# Side-chain swaps in an antibody Fv against a Rhodococcus ESAT-6-like protein

## The starting design

The starting design is an antibody Fv whose heavy chain (HC) and light chain (LC) sit against the helices of an ESAT-6-like protein from Rhodococcus sp. EPR-157. All structures and binding outcomes here are computed estimates, and none has been measured.

Target sequence: MGEFAVELTDIENLVVRLRDMIDAVDRIVSELDSVASAVLSQWTGSAADAYAAAHADWLTSAHDLTVEITNVRIRAQQAQSSYVDSISTNLKMLGRI

Starting design: VH: EVQLLESGGDLIQPGGSLRLSCAASGVTLRISFMSWVRQAPGKGLEWVSIIYPDGTTYYADSVKGRFTISRDNSKNTLYLQMHSLRAEDTAVYYCARVGIRLYMDVWGKGTTVTVSS VL: DIVMTQSPSFLSASVGDRVTITCRASQGILDYLAWYQQKPGKAPKLLIQAASKLQSGVPSRFSGSGSGTEFTLTISSLQPEDFATYYCQQSLLIPATFGQGTKVEIK

The predicted pose of the binder on its target:
Amino acid sequence: MGEFAVELTDIENLVVRLRDMIDAVDRIVSELDSVASAVLSQWTGSAADAYAAAHADWLTSAHDLTVEITNVRIRAQQAQSSYVDSISTNLKMLGRI
Amino acid sequence: EVQLLESGGDLIQPGGSLRLSCAASGVTLRISFMSWVRQAPGKGLEWVSIIYPDGTTYYADSVKGRFTISRDNSKNTLYLQMHSLRAEDTAVYYCARVGIRLYMDVWGKGTTVTVSS
Amino acid sequence: DIVMTQSPSFLSASVGDRVTITCRASQGILDYLAWYQQKPGKAPKLLIQAASKLQSGVPSRFSGSGSGTEFTLTISSLQPEDFATYYCQQSLLIPATFGQGTKVEIK
Repeated sequence: MGEFAVELTDIENLVVRLRDMIDAVDRIVSELDSVASAVLSQWTGSAADAYAAAHADWLTSAHDLTVEITNVRIRAQQAQSSYVDSISTNLKMLGRI
Repeated sequence: EVQLLESGGDLIQPGGSLRLSCAASGVTLRISFMSWVRQAPGKGLEWVSIIYPDGTTYYADSVKGRFTISRDNSKNTLYLQMHSLRAEDTAVYYCARVGIRLYMDVWGKGTTVTVSS
Repeated sequence: DIVMTQSPSFLSASVGDRVTITCRASQGILDYLAWYQQKPGKAPKLLIQAASKLQSGVPSRFSGSGSGTEFTLTISSLQPEDFATYYCQQSLLIPATFGQGTKVEIK
């Protein structure tokens, strides 16, 4: 196996790991949302409102993380397969940048 | 069990205004991504707007400047304020809960807006 | 905007048939694709997210595949309750965009 074939395999592994990272974030967020919704259905007052605000900010940040990981996935695929420039331009249009 | 129930759809003349409501139960809107999606008669689905948990909003170009998405967390209710309505705004309007990867995993039953002379 | 094109727009099939619906994106969207089912007079229902991840409570006869620009929804053995309109949706970019729909009806 030549050095070029190993490098291509490394890039392929990176792309898979980045996909797995997004899947893990999605799974964790889903579990936390379920728990948070259950707690907030029974909990009221200023402390509950503060928790809900913090949780909302965290969810927004988790979404932003998936966007950044997605940008890295696209960069890695460009190195592997000359993936089209239009994808990187369109990621800037996700409305968070 | 999660339920979303839209209301406020009506027959209105071009240039008019309406406010749609989406009452939620079993889901806490203040920690949710929420979206409006519309479907013209006999046509496909068109995304209209989204509000993020932190209050950030985005709009389709076809409604930008005319529609406003908002929510009242104390009433657990989502709104779509519509102004300068046009015939092409005629549709069934759905509210939807949206996952972190922007999929719509819970939908309301829809409310019908008809814009005609 | 990313244009989503479904094929076919219309499909006639019998109970027990294997049905395949395709969805093409105008540019690469990785695996950021969802499939929805809509029955007449009802709201859409999410079947599949992330191209291939089946939602809880969705029968295992539904499966999704693809990445990049080409995606498929497969129903391995069509049942009477599966006659509906199916939509794909990309969720990579705002605005979210849907395919025009594929109506599956009884032959």

Numbering is sequential along each chain, and residues without an HC or LC prefix belong to the target. In CDR-H1, HC Thr28 and HC Ile31 rest on Leu40, while HC Phe33 covers Leu59 and His63. CDR-H2 meets the stretch from Ala56 to His63, and HC Ile100 of CDR-H3 lies between Val29 and Ala62. CDR-L1 reaches Thr70, Arg73 and Ile74.

## HC Ile31Phe and HC Leu102Ile

Incorporating HC Ile31Phe and HC Leu102Ile is predicted to reduce affinity. The ring keeps the isoleucine's contacts with Ala36, Leu40, Ala52 and His55 and adds Ala56 and Leu59, while HC Ile102 still touches His63. However, HC Phe33 loses Leu59, so the larger side chain may displace a neighbour, although either swap could be responsible.

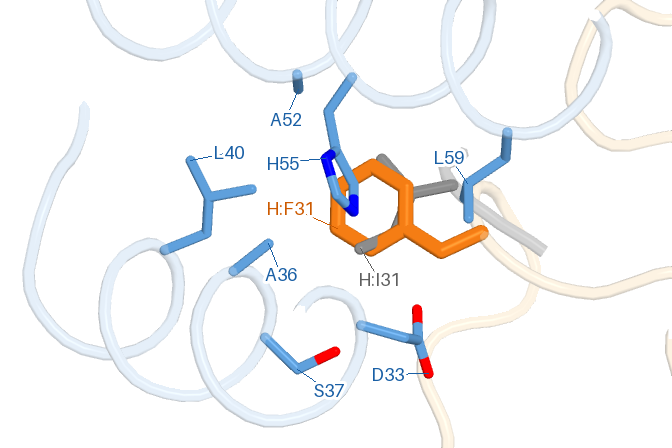
HC Ile31Phe near Ala36, Leu40, His55 and Leu59, with the old side chain gray, the new one orange and target residues blue. Here and below, any dashes link polar atoms that lie close in one sampled model; the discussion ignores those that don't recur across predictions.

## HC Thr28Asp and HC Ile100Thr

If HC Thr28Asp and HC Ile100Thr are applied, predicted binding falls sharply, and the Fv cannot be placed reliably. One swap puts a charge where threonine met Leu40, and the other shortens a hydrophobic side chain that lay against Val29 and Ala62. Both plausibly suit these nonpolar surfaces poorly.

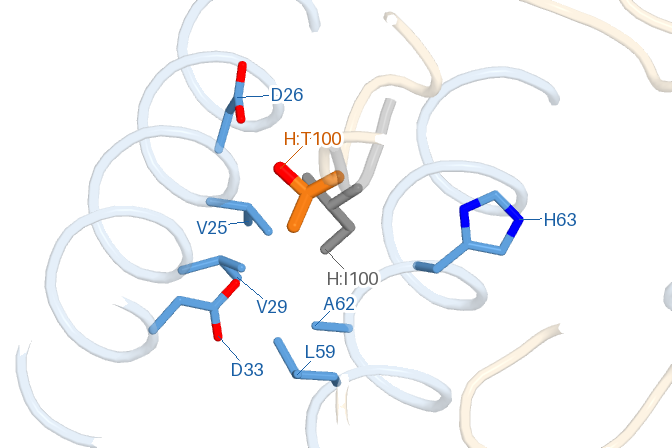
HC Ile100Thr, laid onto the earlier design's pose, near Asp26, Val29, Ala62 and His63.

## HC Ile100Trp and HC Leu102Gln

The modelled grip of the HC Ile100Trp, HC Leu102Gln mutant loosens. Tryptophan retains the isoleucine's partners and adds Thr66, and glutamine stays against His63. Yet HC Phe33 and HC Tyr52 both lose His63, a disturbance that may outweigh the added contact.

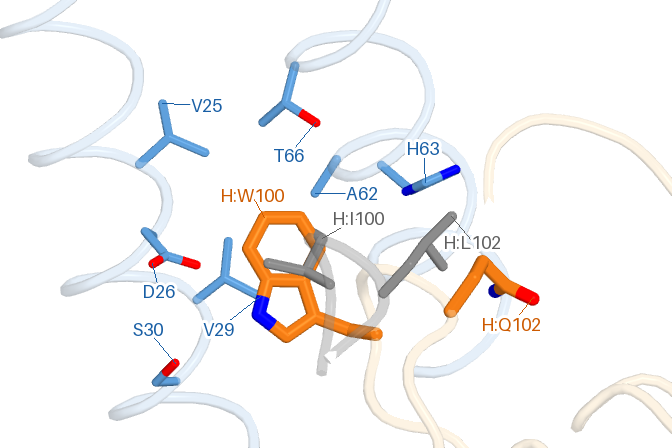
HC Ile100Trp and HC Leu102Gln beside Asp26, Val29, His63 and Thr66.

## HC Thr28Ile and HC Ile100Tyr

Incorporating HC Thr28Ile and HC Ile100Tyr is expected to boost affinity, and this mutant becomes the running best. HC Ile28 touches Ser37 as well as Leu40. HC Tyr100 extends to Leu59 and Thr66 while preserving the backbone hydrogen bond to His63, and the salt bridge of HC Arg101 moves from Asp23 to Asp26. Fuller packing is a likely reason for the gain, though the credit cannot be divided between the swaps.

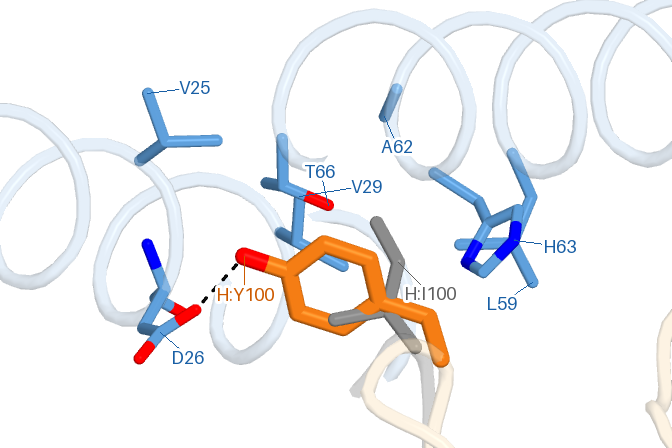
HC Ile100Tyr among Asp26, Val29, Leu59, His63 and Thr66.

## HC Leu102Trp

If HC Leu102Trp is applied to the running best, computed binding goes down. The indole touches His63 as leucine did, but the Fv shifts, and HC Phe33 and HC Tyr52 part from that histidine. The same losses accompanied glutamine here, suggesting that leucine fits in a way that lets its neighbours share His63.

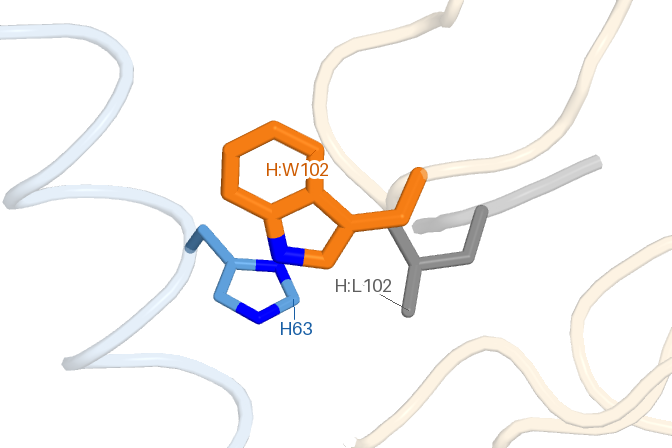
HC Leu102Trp next to His63.

## HC Tyr100Pro and LC Asp31Val

The predicted grip of the HC Tyr100Pro, LC Asp31Val mutant loosens greatly. Proline keeps the backbone hydrogen bond to His63 but none of the tyrosine's packing. LC Asp31 only grazed Arg73 in the running best, and valine finds no stable partner. The lost ring is therefore the likelier cause, though it is not tested alone.

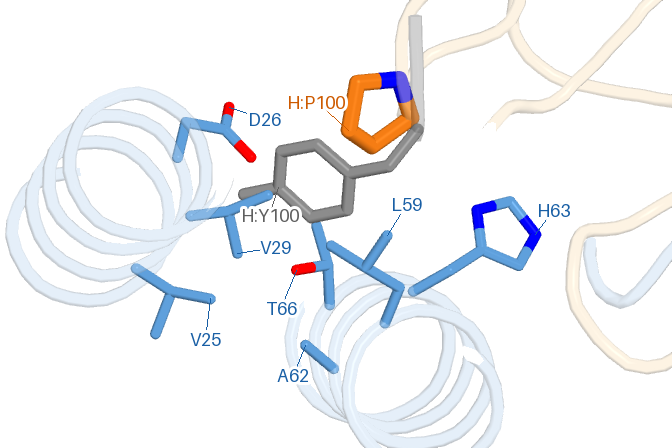
HC Tyr100Pro facing Asp26, Val29, Leu59, His63 and Thr66.

## HC Pro53Tyr

Incorporating HC Pro53Tyr is predicted to reduce affinity severely, and no dependable complex emerges. The compact proline sat against Ala56 and Leu59. A tyrosine may find no room so close to the helix, or the loop may need proline's rigidity.

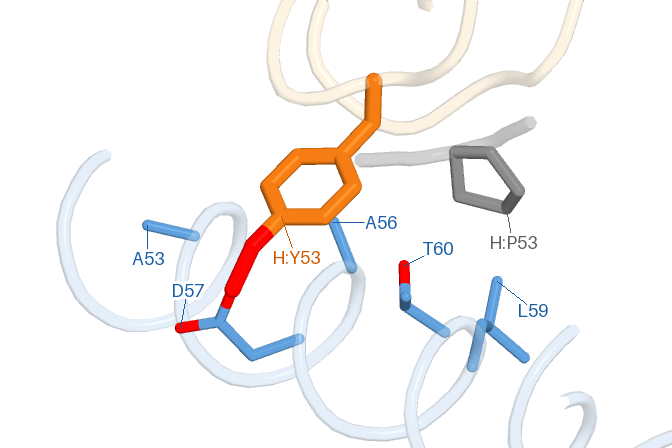
HC Pro53Tyr near Ala56, Asp57, Leu59 and Thr60.

## HC Phe33Ile and HC Arg101Pro

If HC Phe33Ile and HC Arg101Pro are applied, expected binding drops steeply. Isoleucine fails to reach Leu59 and His63, which the ring covered. Proline gives up the salt bridge to Asp26 and merely brushes His63. HC Tyr100 also loses its backbone hydrogen bond, perhaps because the adjacent proline reshapes CDR-H3.

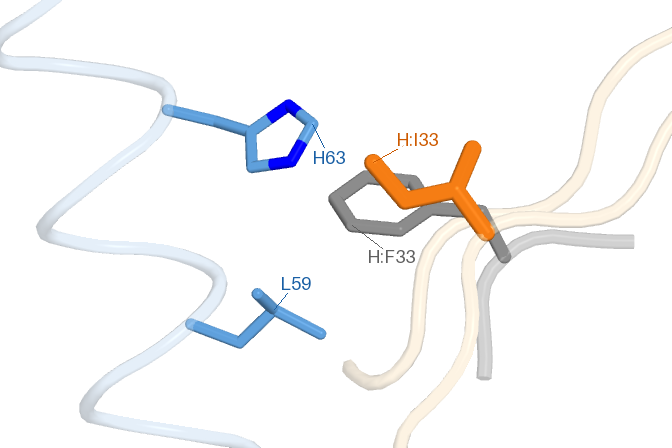
HC Phe33Ile opposite Leu59 and His63.

## HC Arg101Ser and LC Gln27Arg

The computed grip of the HC Arg101Ser, LC Gln27Arg mutant loosens. Serine hydrogen-bonds to Asp26 but cannot replace arginine's charge pairing or packing. LC Arg27 just skims Ser86, from a position that had no stable contact. Together with the proline mutant, this suggests that the acidic patch prefers a long cationic partner.

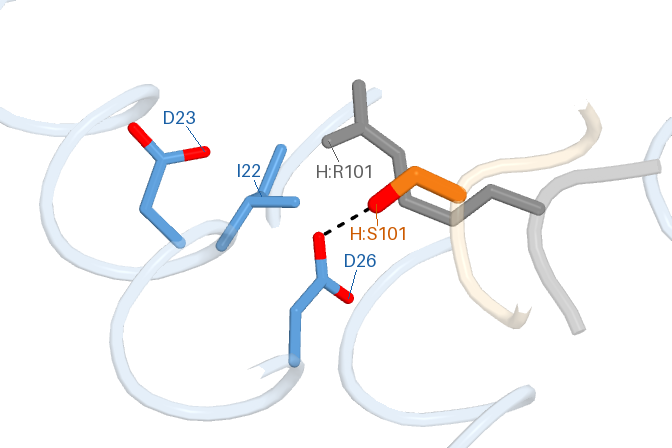
HC Arg101Ser near Ile22, Asp23 and Asp26.

## HC Tyr52Ala and HC Pro53Glu

Incorporating HC Tyr52Ala and HC Pro53Glu is expected to reduce affinity greatly. Alanine surrenders both the packing and the hydrogen bond to His63. Glutamate still meets Ala56 and Leu59, but brings a charge to a nonpolar spot. The Fv moves and HC Asp54 leaves Thr60, so the swaps appear jointly to unseat CDR-H2.

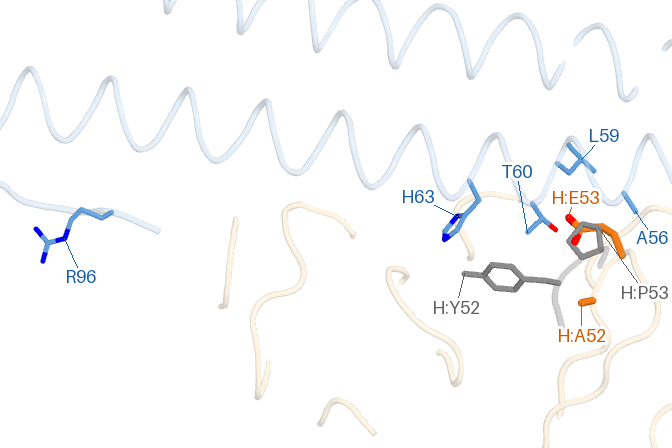
HC Tyr52Ala and HC Pro53Glu near Ala56, Leu59, Thr60 and His63.

## HC Tyr52Phe

If HC Tyr52Phe is applied, predicted binding stays about flat, and the running best is retained. Removing the hydroxyl costs the hydrogen bond to His63, but the ring remains against it. Aromatic packing thus seems to be this position's main contribution.

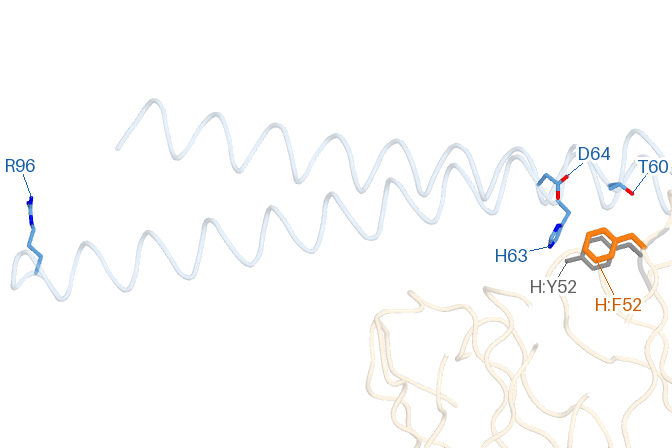
HC Tyr52Phe beside Thr60, His63 and Asp64.

## HC Tyr58Val

The modelled grip of the HC Tyr58Val mutant neither tightens nor loosens appreciably, and the swap is not kept. The tyrosine touched Gly95 and Arg96 in the starting design but has no persistent contact in the running best. Valine has none either, so there is probably little to lose.

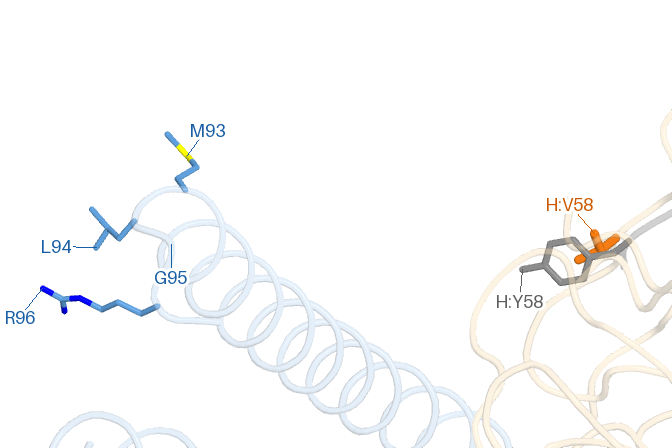
HC Tyr58Val near Leu94, Gly95 and Arg96.

## LC Tyr32His

Incorporating LC Tyr32His is predicted to boost affinity, giving a new running best. The smaller ring still lies against Thr70, although this model lacks the hydrogen bond that tyrosine made there. The contacts do not explain the gain.

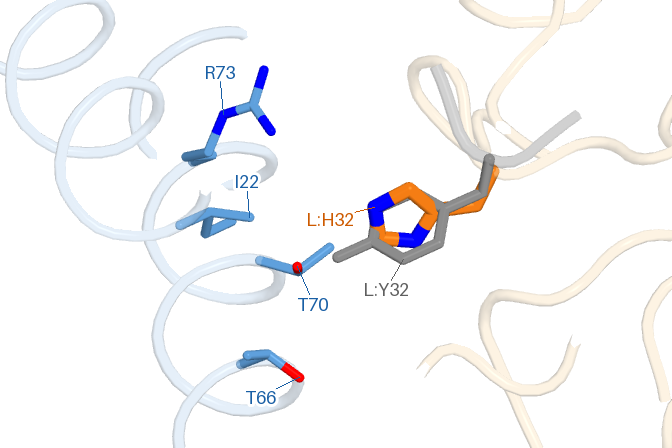
LC Tyr32His near Ile22, Thr66, Thr70 and Arg73.

## HC Tyr100Ser and LC Leu30Phe

If HC Tyr100Ser and LC Leu30Phe are applied, computed binding goes down. In the running best, HC Tyr100 now also touches Val25 and hydrogen-bonds to Asp26. Of all its contacts, serine keeps only a hydrogen bond to Asp26. LC Phe30 adds Val15 and Gln77 to the leucine's Arg73 and Ile74, but this apparently cannot offset the vacated space between the helices.

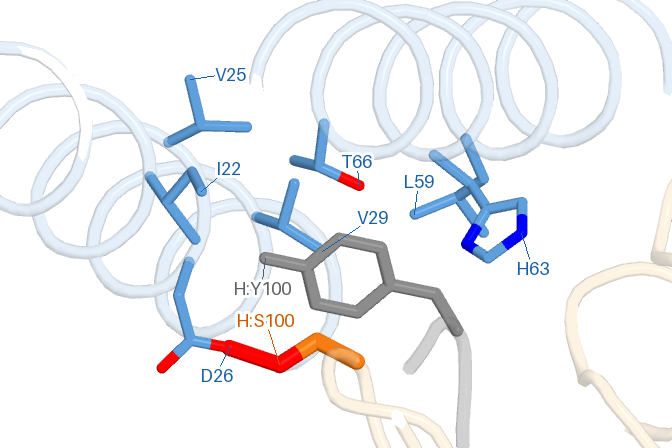
HC Tyr100Ser facing Val25, Asp26, Val29, Leu59 and His63.

## HC Leu29Ile and LC Asp31Glu

The predicted grip of the HC Leu29Ile, LC Asp31Glu mutant tightens, and both swaps enter the running best. LC Asp31 had no lasting contact at this stage, whereas glutamate, one methylene longer, forms salt bridges with Arg19 and Arg73. That reach is the probable benefit. HC position 29 stays clear of the target with either residue, though an indirect effect cannot be excluded.

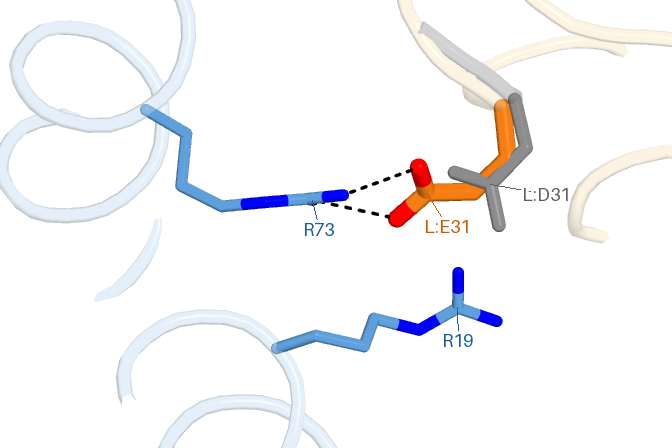
LC Asp31Glu with Arg19 and Arg73.

## The final design

The best design overall carries HC Thr28Ile, HC Leu29Ile, HC Ile100Tyr, LC Asp31Glu and LC Tyr32His. Its predicted binding is far better than that of the starting design, and its interface is modelled with confidence. In this model LC His32 does hydrogen-bond to Thr70.

Final design: VH: EVQLLESGGDLIQPGGSLRLSCAASGVIIRISFMSWVRQAPGKGLEWVSIIYPDGTTYYADSVKGRFTISRDNSKNTLYLQMHSLRAEDTAVYYCARVGYRLYMDVWGKGTTVTVSS VL: DIVMTQSPSFLSASVGDRVTITCRASQGILEHLAWYQQKPGKAPKLLIQAASKLQSGVPSRFSGSGSGTEFTLTISSLQPEDFATYYCQQSLLIPATFGQGTKVEIK

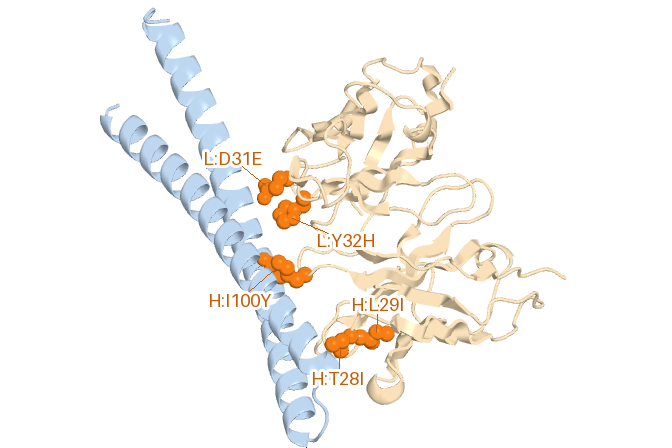
The whole final complex, with the target pale blue, the binder pale orange and the side chains that differ from the start as orange spheres.

## What the target wants from a binder

The predictions favor close packing around Leu59 and His63. HC Tyr100 fills the space between the helices, HC Phe33 and an aromatic ring at HC position 52 flank His63, and HC Leu102 completes the group. Compact HC Pro53 suits Ala56 and Leu59, while the isoleucines at HC positions 28 and 31 suit the surface around Leu40.

Around this core, the models favor complementary charges with sufficient reach: HC Arg101 for Asp26, and LC Glu31 for Arg19 and Arg73. Histidine is preferred to tyrosine at LC position 32, beside Thr70.

The predictions disfavor extra bulk at HC positions 53 and 102. On the less certain evidence of paired swaps, they also disfavor small residues at HC position 100, loss of the rings at HC positions 33 and 52, loss of HC Arg101, and acidic side chains against Leu40 or Leu59. New contacts seem to help only when the existing packing on Leu59 and His63 survives.